Nanobody design against a DUF1798 domain-containing protein

The site on this DUF1798 domain-containing protein posed a mixed chemical problem. Its largely helical surface set aromatic and aliphatic side chains beside both acids and bases, so a binder had to cover the nonpolar groups while leaving the charged ones solvated or suitably paired. All structures and binding outcomes described here came from computation, and none was measured.

Target sequence: MDNQTLLEHTQNLRIWIEEAYKQYQKRKAEEEYPSYDFYTDIQPAVVTFDQKMEEWLTAAISFIEQAKPRYLHQEQLEAVKENGKEVVLQSYFGKQHAPRVKNLVESVVYTLNLLIEEIKKRS

Starting nanobody: DVQLVESGGGLVQAGGSLRLSCAASGFTLSKYDTYWGRQAPGKGREWVSGIFSVGSITAYASSVKGRFTISRDNAKNTLYLQMNNLKPEDTALYYCAKLTFGSRRALVYWGQGTQVTVSS

In silico complex, binder last:
């Protein structure tokens, strides 16, 4: 995956996480959020997210191995995978407390923004 | 080889309880999203409950929430479904499944299933 494609993937993941957070907040604010069907709504979204995340993570790790940025490390990229998946799941199920979900989103977006900056420095 | 073997089904009166087990081999349960599904005669598959790889997040279909509990024993690599206050409409073949990503969503690895029959 070239750097321009990785940049687009990273920006798309950030949008996905931000939209999932808006969906979570809407659910919390309205109390009567529509139920989701597992087979038609939830499972396809989770499968797609896991696939895109693995593609991104592989490319992002390869990028930092070459670019060797000072403040962006592999475990932060791996945390995007874990924390990002939790945010996406919470946008459907909504059980987690609002401060935790906010912290997960902030952590993911911070790391994605660092990667975006590093890619742009080398373009 | 991935295998999932369901057990613990049977005949039970309405209001009763059963505990289903799903013994997994060939993969580590806690690293994957896994779920219980069921299929009543002449009907499509219904997702019942899932336990996800991240945060050990659990989720339930509205028809079983409050009555069923999904759990996992990592040492035994076994998934469980505790079913309480069973109703005749819970009668189905119950199966466990591993969720995979990629161009094949799949289905999945399941065994023969285990039959649950709830008499009124």
């Amino acid at each position: 995956m070239d750097n321009q494609t990785l940049l687009e993937h990273t920006q798309n993941l950030r949008i996905w996480i931000e939209e999932a957070y808006k969906q979570y907040q809407k659910r919390k604010a309205e109390e009567e959020y529509p139920s989701y069907d597992f087979y038609t709504d939830i499972q396809p979204a989770v499968v797609t997210f896991d696939q895109k995340m693995e593609e991104w993570l592989t490319a992002a790790i390869s990028f930092i191995e070459q670019a060797k940025p000072r403040y962006l490390h592999q475990e932060q990229l791996e945390a995007v995978k874990e924390n990002g998946k939790e945010v996406v799941l919470q946008s459907y199920f909504g059980k987690q407390h609002a401060p935790r979900v906010k912290n997960l989103v902030e952590s993911v977006v911070y790391t994605l923004n660092l990667l975006i900056e590093e890619i742009k420095k080398r373009s | 080889d991935v295998q999932l073997v369901e057990s613990g089904g049977g005949l039970v009166q309405a209001g009763g309880s059963l505990r289903l087990s799903c013994a997994a081999s060939g993969f580590t349960l806690s690293k994957y999203d896994t779920y219980w599904g069921r299929q009543a005669p002449g009907k499509g598959r219904e997702w019942v409950s899932g336990i996800f790889s991240v945060g050990s997040i659990t989720a339930y279909a509205s028809s079983v929430k409050g009555r069923f509990t999904i759990s996992r024993d990592n040492a035994k690599n076994t998934l469980y479904l505790q079913m309480n206050n069973l109703k005749p409409e819970d009668t189905a073949l119950y199966y466990c499944a591993k969720l995979t990503f990629g161009s094949r969503r799949a289905l999945v690895y399941w065994g023969q299933g285990t039959q649950v029959t709830v008499s009124s």

Residues are numbered sequentially along each chain, not by an antibody scheme. In the starting model, binder Y35 lay against target F38, framework W47 covered target F38 and Y39, and framework Y95 hydrogen-bonded to that Y39. In CDR2, F52, I57 and A59 shared the patch formed by target L89 and F93, while V54 met target K85 and E86. CDR1 placed D33 near target D50 and K85. From CDR3, L99 rested on target Q43 and V47, and F101 on target D50, Q51 and E54. Each round mutated the best design so far, called the template, and was judged against it.

Round 1. The mutation was T58→V, at a CDR2 threonine with no stable contact to the target. With the starting design as the baseline, it raised predicted affinity, and the variant became the template. The valine made no lasting contact either, but binder S53 gained a hydrogen bond to target K85. Replacing a hydroxyl with a methyl may have adjusted how the loop sat, which would make the benefit indirect.

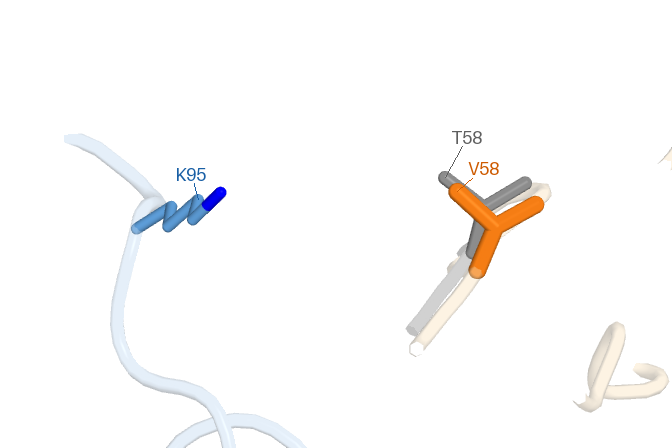
Binder T58→V near target K95, with the old side chain in gray, the new one in orange and the target in blue. These views use one predicted model apiece and draw its polar contacts as dashes; a bond that most other predictions lack is treated as absent in the text.

Round 2. S56→G/T100→D changed one residue in CDR2 and one in CDR3, neither of which consistently touched the target. Had the pair been adopted, the target would have been held more weakly, according to the prediction, so the template stood. Neither replacement engaged the target, and the contacts did not explain the loss. Added flexibility from glycine and added charge from aspartate were both possible causes.

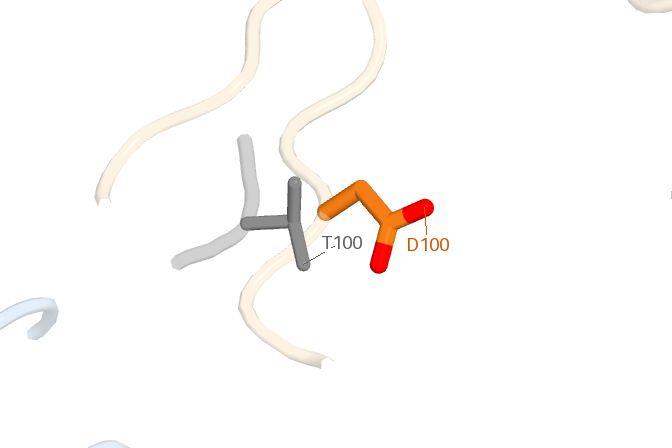
Binder T100→D, with no target residue close enough to be drawn.

Round 3. D33→G/S53→D altered two binder partners of target K85: D33 formed a salt bridge with it, despite lying near the like charge of target D50, and S53 supplied a hydrogen bond. The computed verdict was a large loss, and the pair was dropped. The variant could not be placed reliably on the target. An acid at binder position 53 apparently could not stand in for the one at 33, although either mutation might have done the damage.

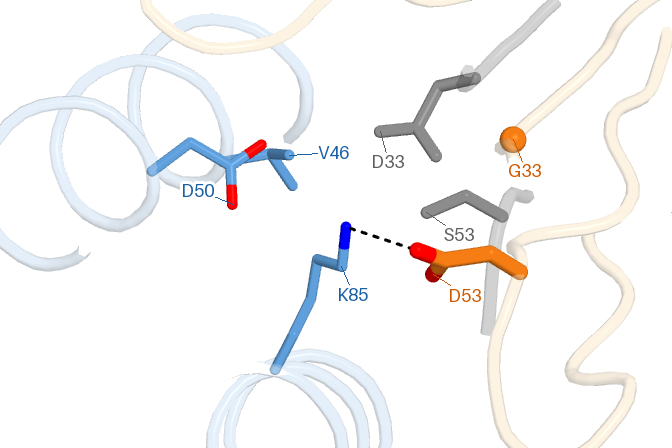
Binder D33→G/S53→D with target V46, D50 and K85.

Round 4. T100→D was tried alone, at the CDR3 threonine that had no regular partner on the target. Relative to the template, it lowered predicted affinity and was not kept. The aspartate found no partner either. This mutation could therefore have accounted for the loss in round 2, though no contact showed why. It may have disturbed the loop between binder L99 and F101, both of which lay on the target.

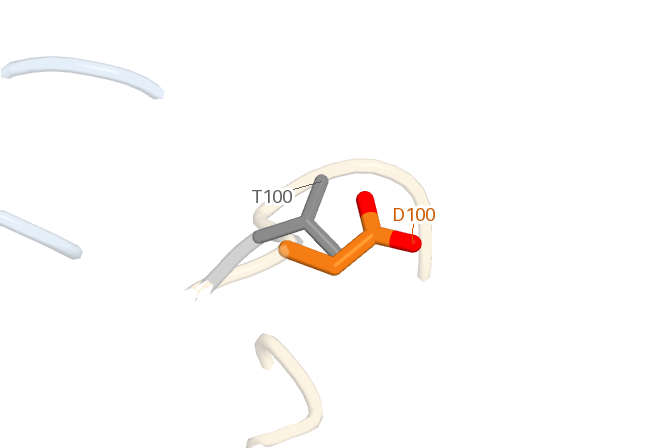
Binder T100→D, with no target residue within drawing range.

Round 5. L99→G removed the CDR3 side chain that rested on target Q43 and V47. With this mutation, the target was expected to be held far more weakly, and leucine stayed. No dependable bound arrangement emerged. The likely cost was the loss of nonpolar cover over target V47, perhaps compounded by the extra backbone freedom that glycine gives a loop.

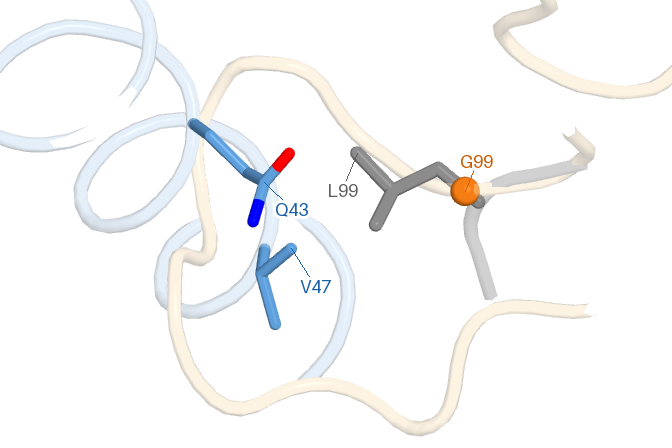
Binder L99→G, laid onto the earlier design's pose, with target Q43 and V47.

Round 6. G102→R put a long, positive side chain on a CDR3 glycine that only grazed target Q51. The predicted verdict was a loss, and the template was unchanged. The arginine formed no persistent contact, even though the neighboring binder F101 lay on an acidic part of the target. It may have brought bulk and charge into the loop with no salt bridge to pay for them.

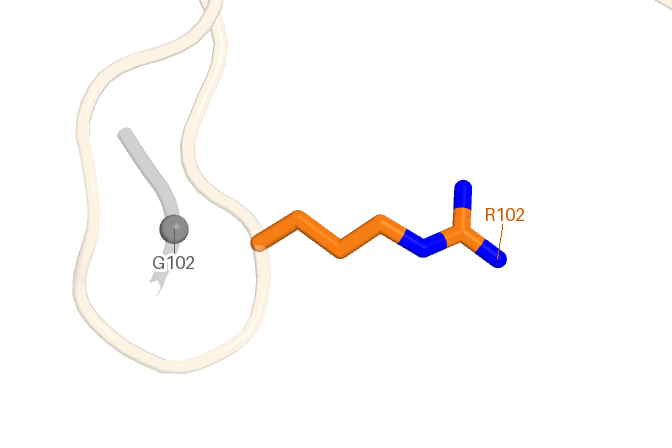
Binder G102→R, with no target residue near enough to appear.

Round 7. V108→Q exchanged a CDR3 valine at the very edge of target Q43 for a longer, polar residue. Predicted affinity stayed near the template's baseline, and the mutation was not carried forward. The glutamine had no steady hold on the target. Since the valine's light contact disappeared at no evident cost, it probably contributed little.

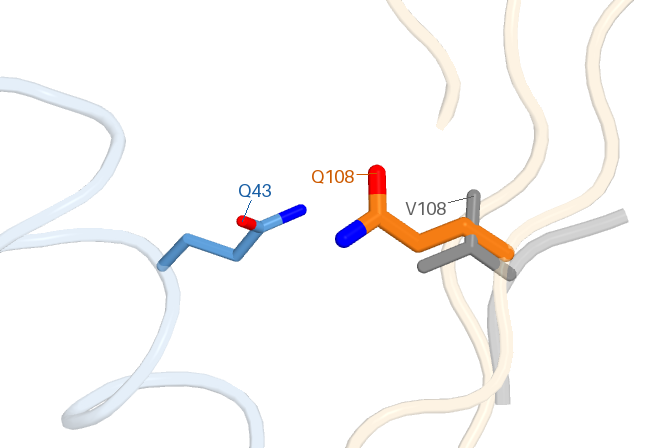
Binder V108→Q with target Q43.

Round 8. G102→H returned to the CDR3 glycine that brushed target Q51. Had histidine been adopted, the target would have been held about equally tightly in the model, and the template kept glycine. Like arginine, histidine made no lasting contact. Its tolerance suggested that the position did not strictly require glycine, and that arginine's length or charge had been the trouble in round 6.

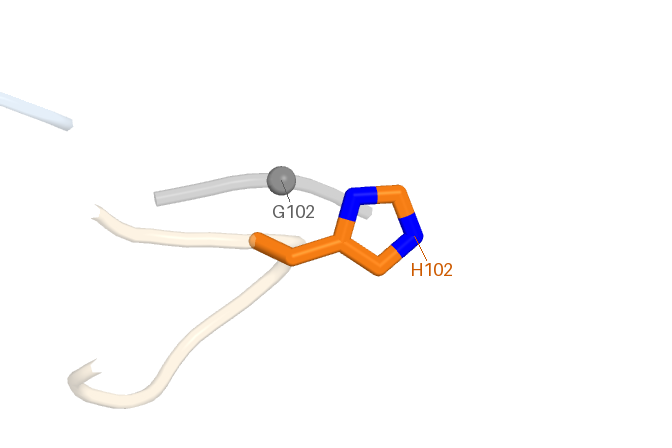
Binder G102→H, with no target residue close enough to be shown.

Round 9. D33→P/R105→Y replaced the CDR1 acid paired with target K85 and a CDR3 arginine in marginal contact with target Q51. The computed verdict was a heavy loss, and neither mutation was retained. The model gave no trustworthy placement from which to read contacts. Proline could not form the salt bridge and may have strained CDR1, in keeping with round 3, but a cost from the tyrosine could not be excluded.

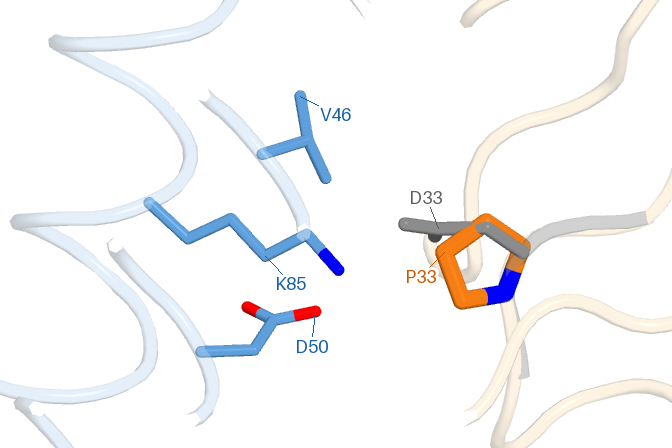
Binder D33→P, laid onto the earlier design's pose, with target V46, D50 and K85.

Round 10. L99→R/R105→G changed the CDR3 leucine lying on target Q43 and V47, along with the arginine that skimmed target Q51. Against the template, the pair sharply lowered predicted affinity and was discarded. The binding geometry was left uncertain. A charged group probably suited the surface around target V47 poorly. That reading agreed with round 5, where leucine was also lost, although the effect of R105→G was never separated out.

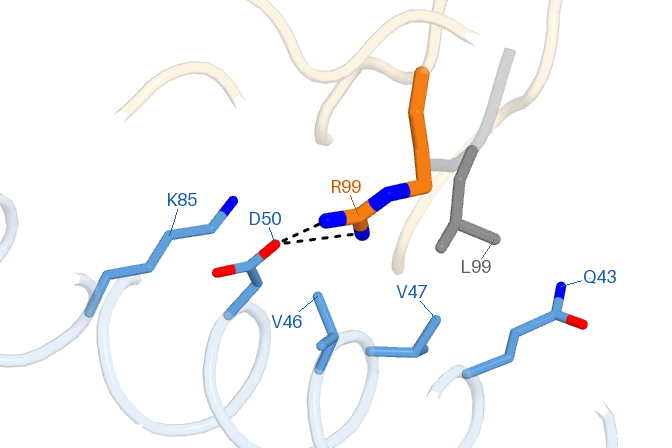
Binder L99→R with target Q43, V46, V47, D50 and K85.

Round 11. S53→T added a methyl group to the CDR2 serine that hydrogen-bonded to target K85. With threonine in place, the target was predicted to be held about as tightly as before, so serine remained. The threonine kept only a glancing contact with the lysine. The hydrogen bond thus seemed dispensable, which made it a doubtful explanation for the gain in round 1.

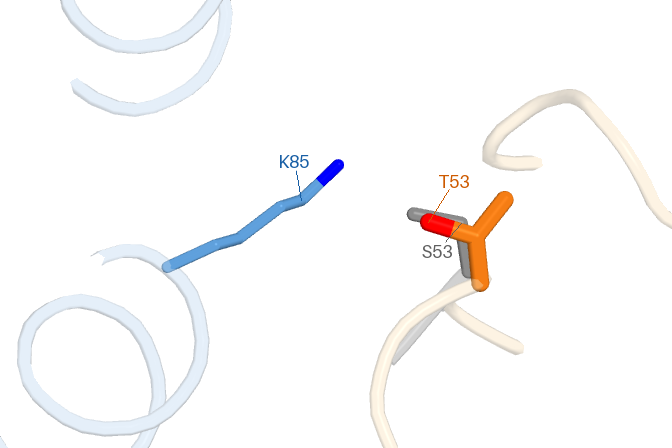
Binder S53→T with target K85.

Round 12. V54→I/G55→R changed adjacent CDR2 residues: the valine lay against target E82, K85 and E86, while the glycine had no stable contact. The predicted verdict was a gain, and both mutations entered the template. Binder R55 formed salt bridges with target E82 and E86 and a hydrogen bond with target N83, though it also approached the positive target R100. Binder I54 touched target E82 and K85, and binder S53 lost its hydrogen bond. Arginine's broad guanidinium group can serve several acceptors at once, making it the likelier source of the gain, but this round alone could not divide the credit.

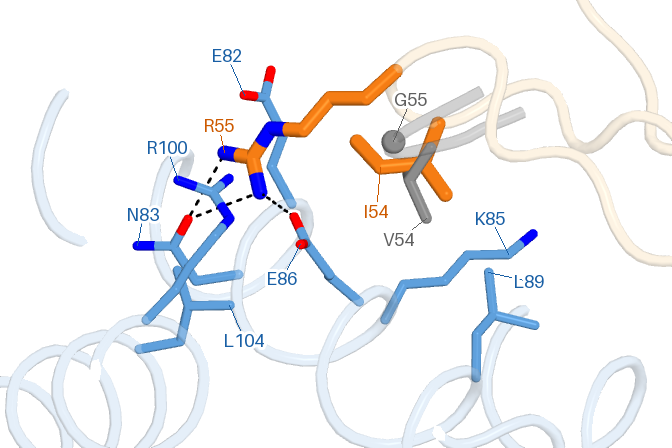
Binder V54→I/G55→R with target E82, N83, K85, E86, L89, R100 and L104.

Round 13. D33→W/R55→K replaced the CDR1 partner of target K85 and the CDR2 arginine that engaged target E82, N83 and E86. Predicted affinity fell far below that of the template, which was retained. No convincing complex was obtained. Tryptophan put a bulky, neutral ring where a small acid had been, while lysine kept the charge of arginine but lacked its spread of hydrogen-bond donors. Either could have hurt, though the result resembled the other rounds that removed binder D33.

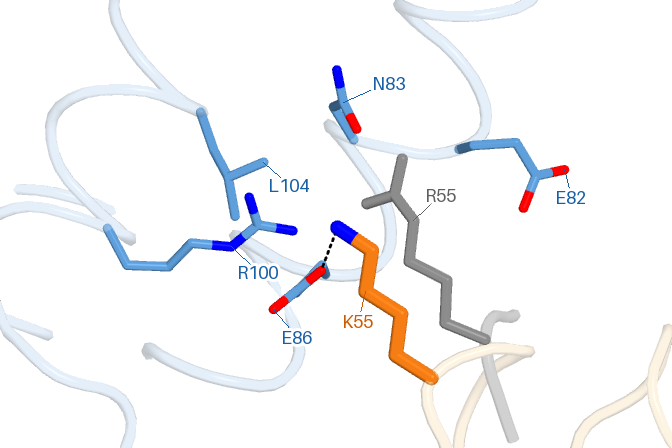
Binder R55→K with target E82, N83, E86, R100 and L104.

Round 14. V108→I added one carbon to the CDR3 valine that lightly touched target Q43. Had it been adopted, a weaker hold on the target would have been expected, so valine stayed. Isoleucine made the same faint contact, which left the loss unexplained. Because glutamine had been tolerated on an earlier template, branched bulk may have mattered more here than length.

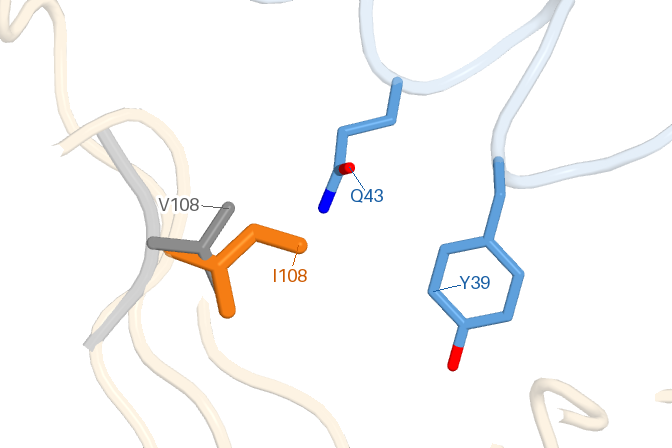
Binder V108→I with target Y39 and Q43.

Round 15. R55→G restored the original CDR2 glycine while keeping I54, removing the side chain that bridged target E82 and E86 and hydrogen-bonded to target N83. The computed verdict was a large loss, and the template kept arginine. Glycine again made no regular contact. This single mutation isolated the value of binder R55, and implied that its polar pairings outweighed any repulsion from target R100.

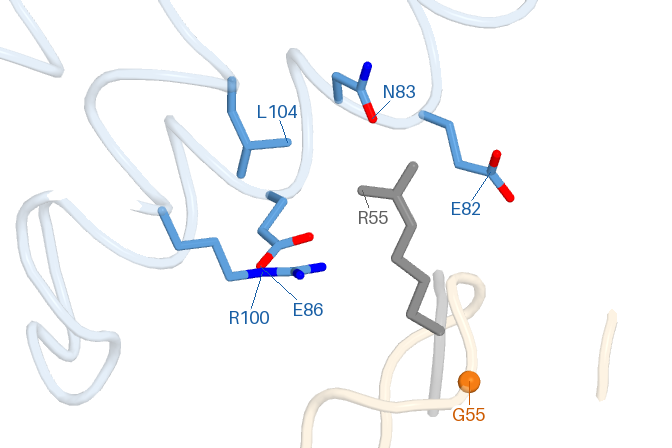
Binder R55→G with target E82, N83, E86, R100 and L104.

Round 16. I54→V restored the original CDR2 valine while keeping R55, shortening a side chain that lay on target E82 and K85. With the template as the baseline, it raised predicted affinity and was adopted. Valine touched the same target residues, so the contacts offered no direct reason. The smaller side chain may have fitted more easily beside the arginine. Isoleucine appeared to have been a mild passenger in round 12, carried in by its neighbor.

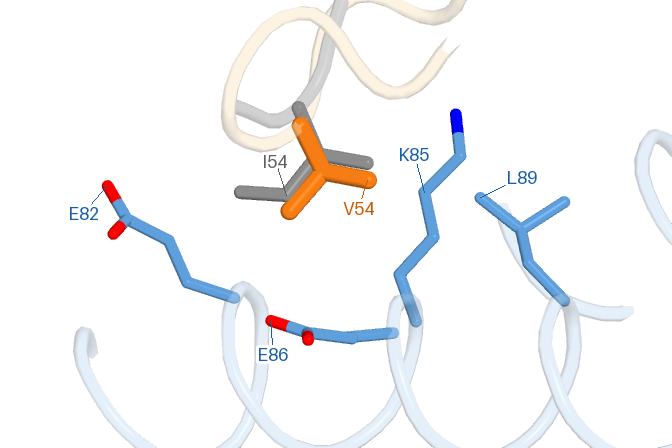
Binder I54→V with target E82, K85, E86 and L89.

The best design overall came from round 16 and differed from the start by G55→R/T58→V, both in CDR2. It was predicted to bind far better than the starting nanobody, and its interface was modelled with confidence.

Final sequence: DVQLVESGGGLVQAGGSLRLSCAASGFTLSKYDTYWGRQAPGKGREWVSGIFSVRSIVAYASSVKGRFTISRDNAKNTLYLQMNNLKPEDTALYYCAKLTFGSRRALVYWGQGTQVTVSS

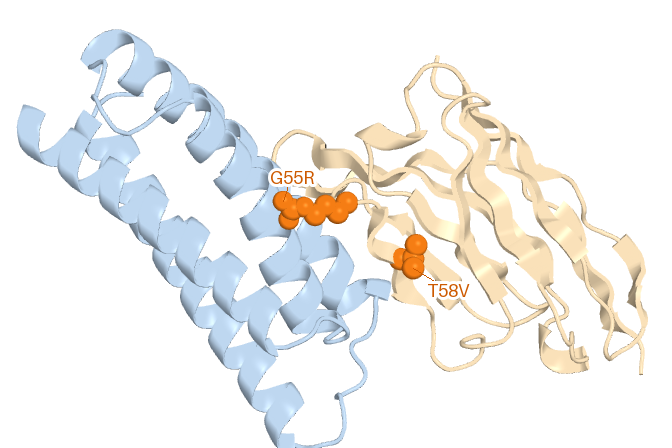
The whole final complex, with the target in pale blue, the binder in pale orange and the side chains from G55→R/T58→V as orange spheres.

The predictions favored a binder that covered the target's nonpolar patches and paired the charges beside them. Binder Y35, R45, W47 and Y95 gathered around target F38 and Y39, while binder F52, I57 and A59 covered target L89 and F93, and binder F101 lay on target D50 and Q51. None of these was mutated, so their importance rested on the modelled structure alone. Single mutations gave firmer support to arginine at binder position 55, facing target E82, N83 and E86, and to a nonpolar leucine at 99, over target Q43 and V47. They also favored valine over isoleucine at binder 54, and valine over threonine at 58. A small acid at binder 33, paired with target K85, looked worth preserving, with the caution that every replacement came alongside a second mutation.

The predictions went against stripping the side chain from binder 55 or 99, and against aspartate at 100, arginine at 102 and isoleucine at 108. Threonine at binder 53, histidine at 102 and glutamine at 108 were tolerated without benefit. Added charge was favored only where the model gave it a definite partner on the target.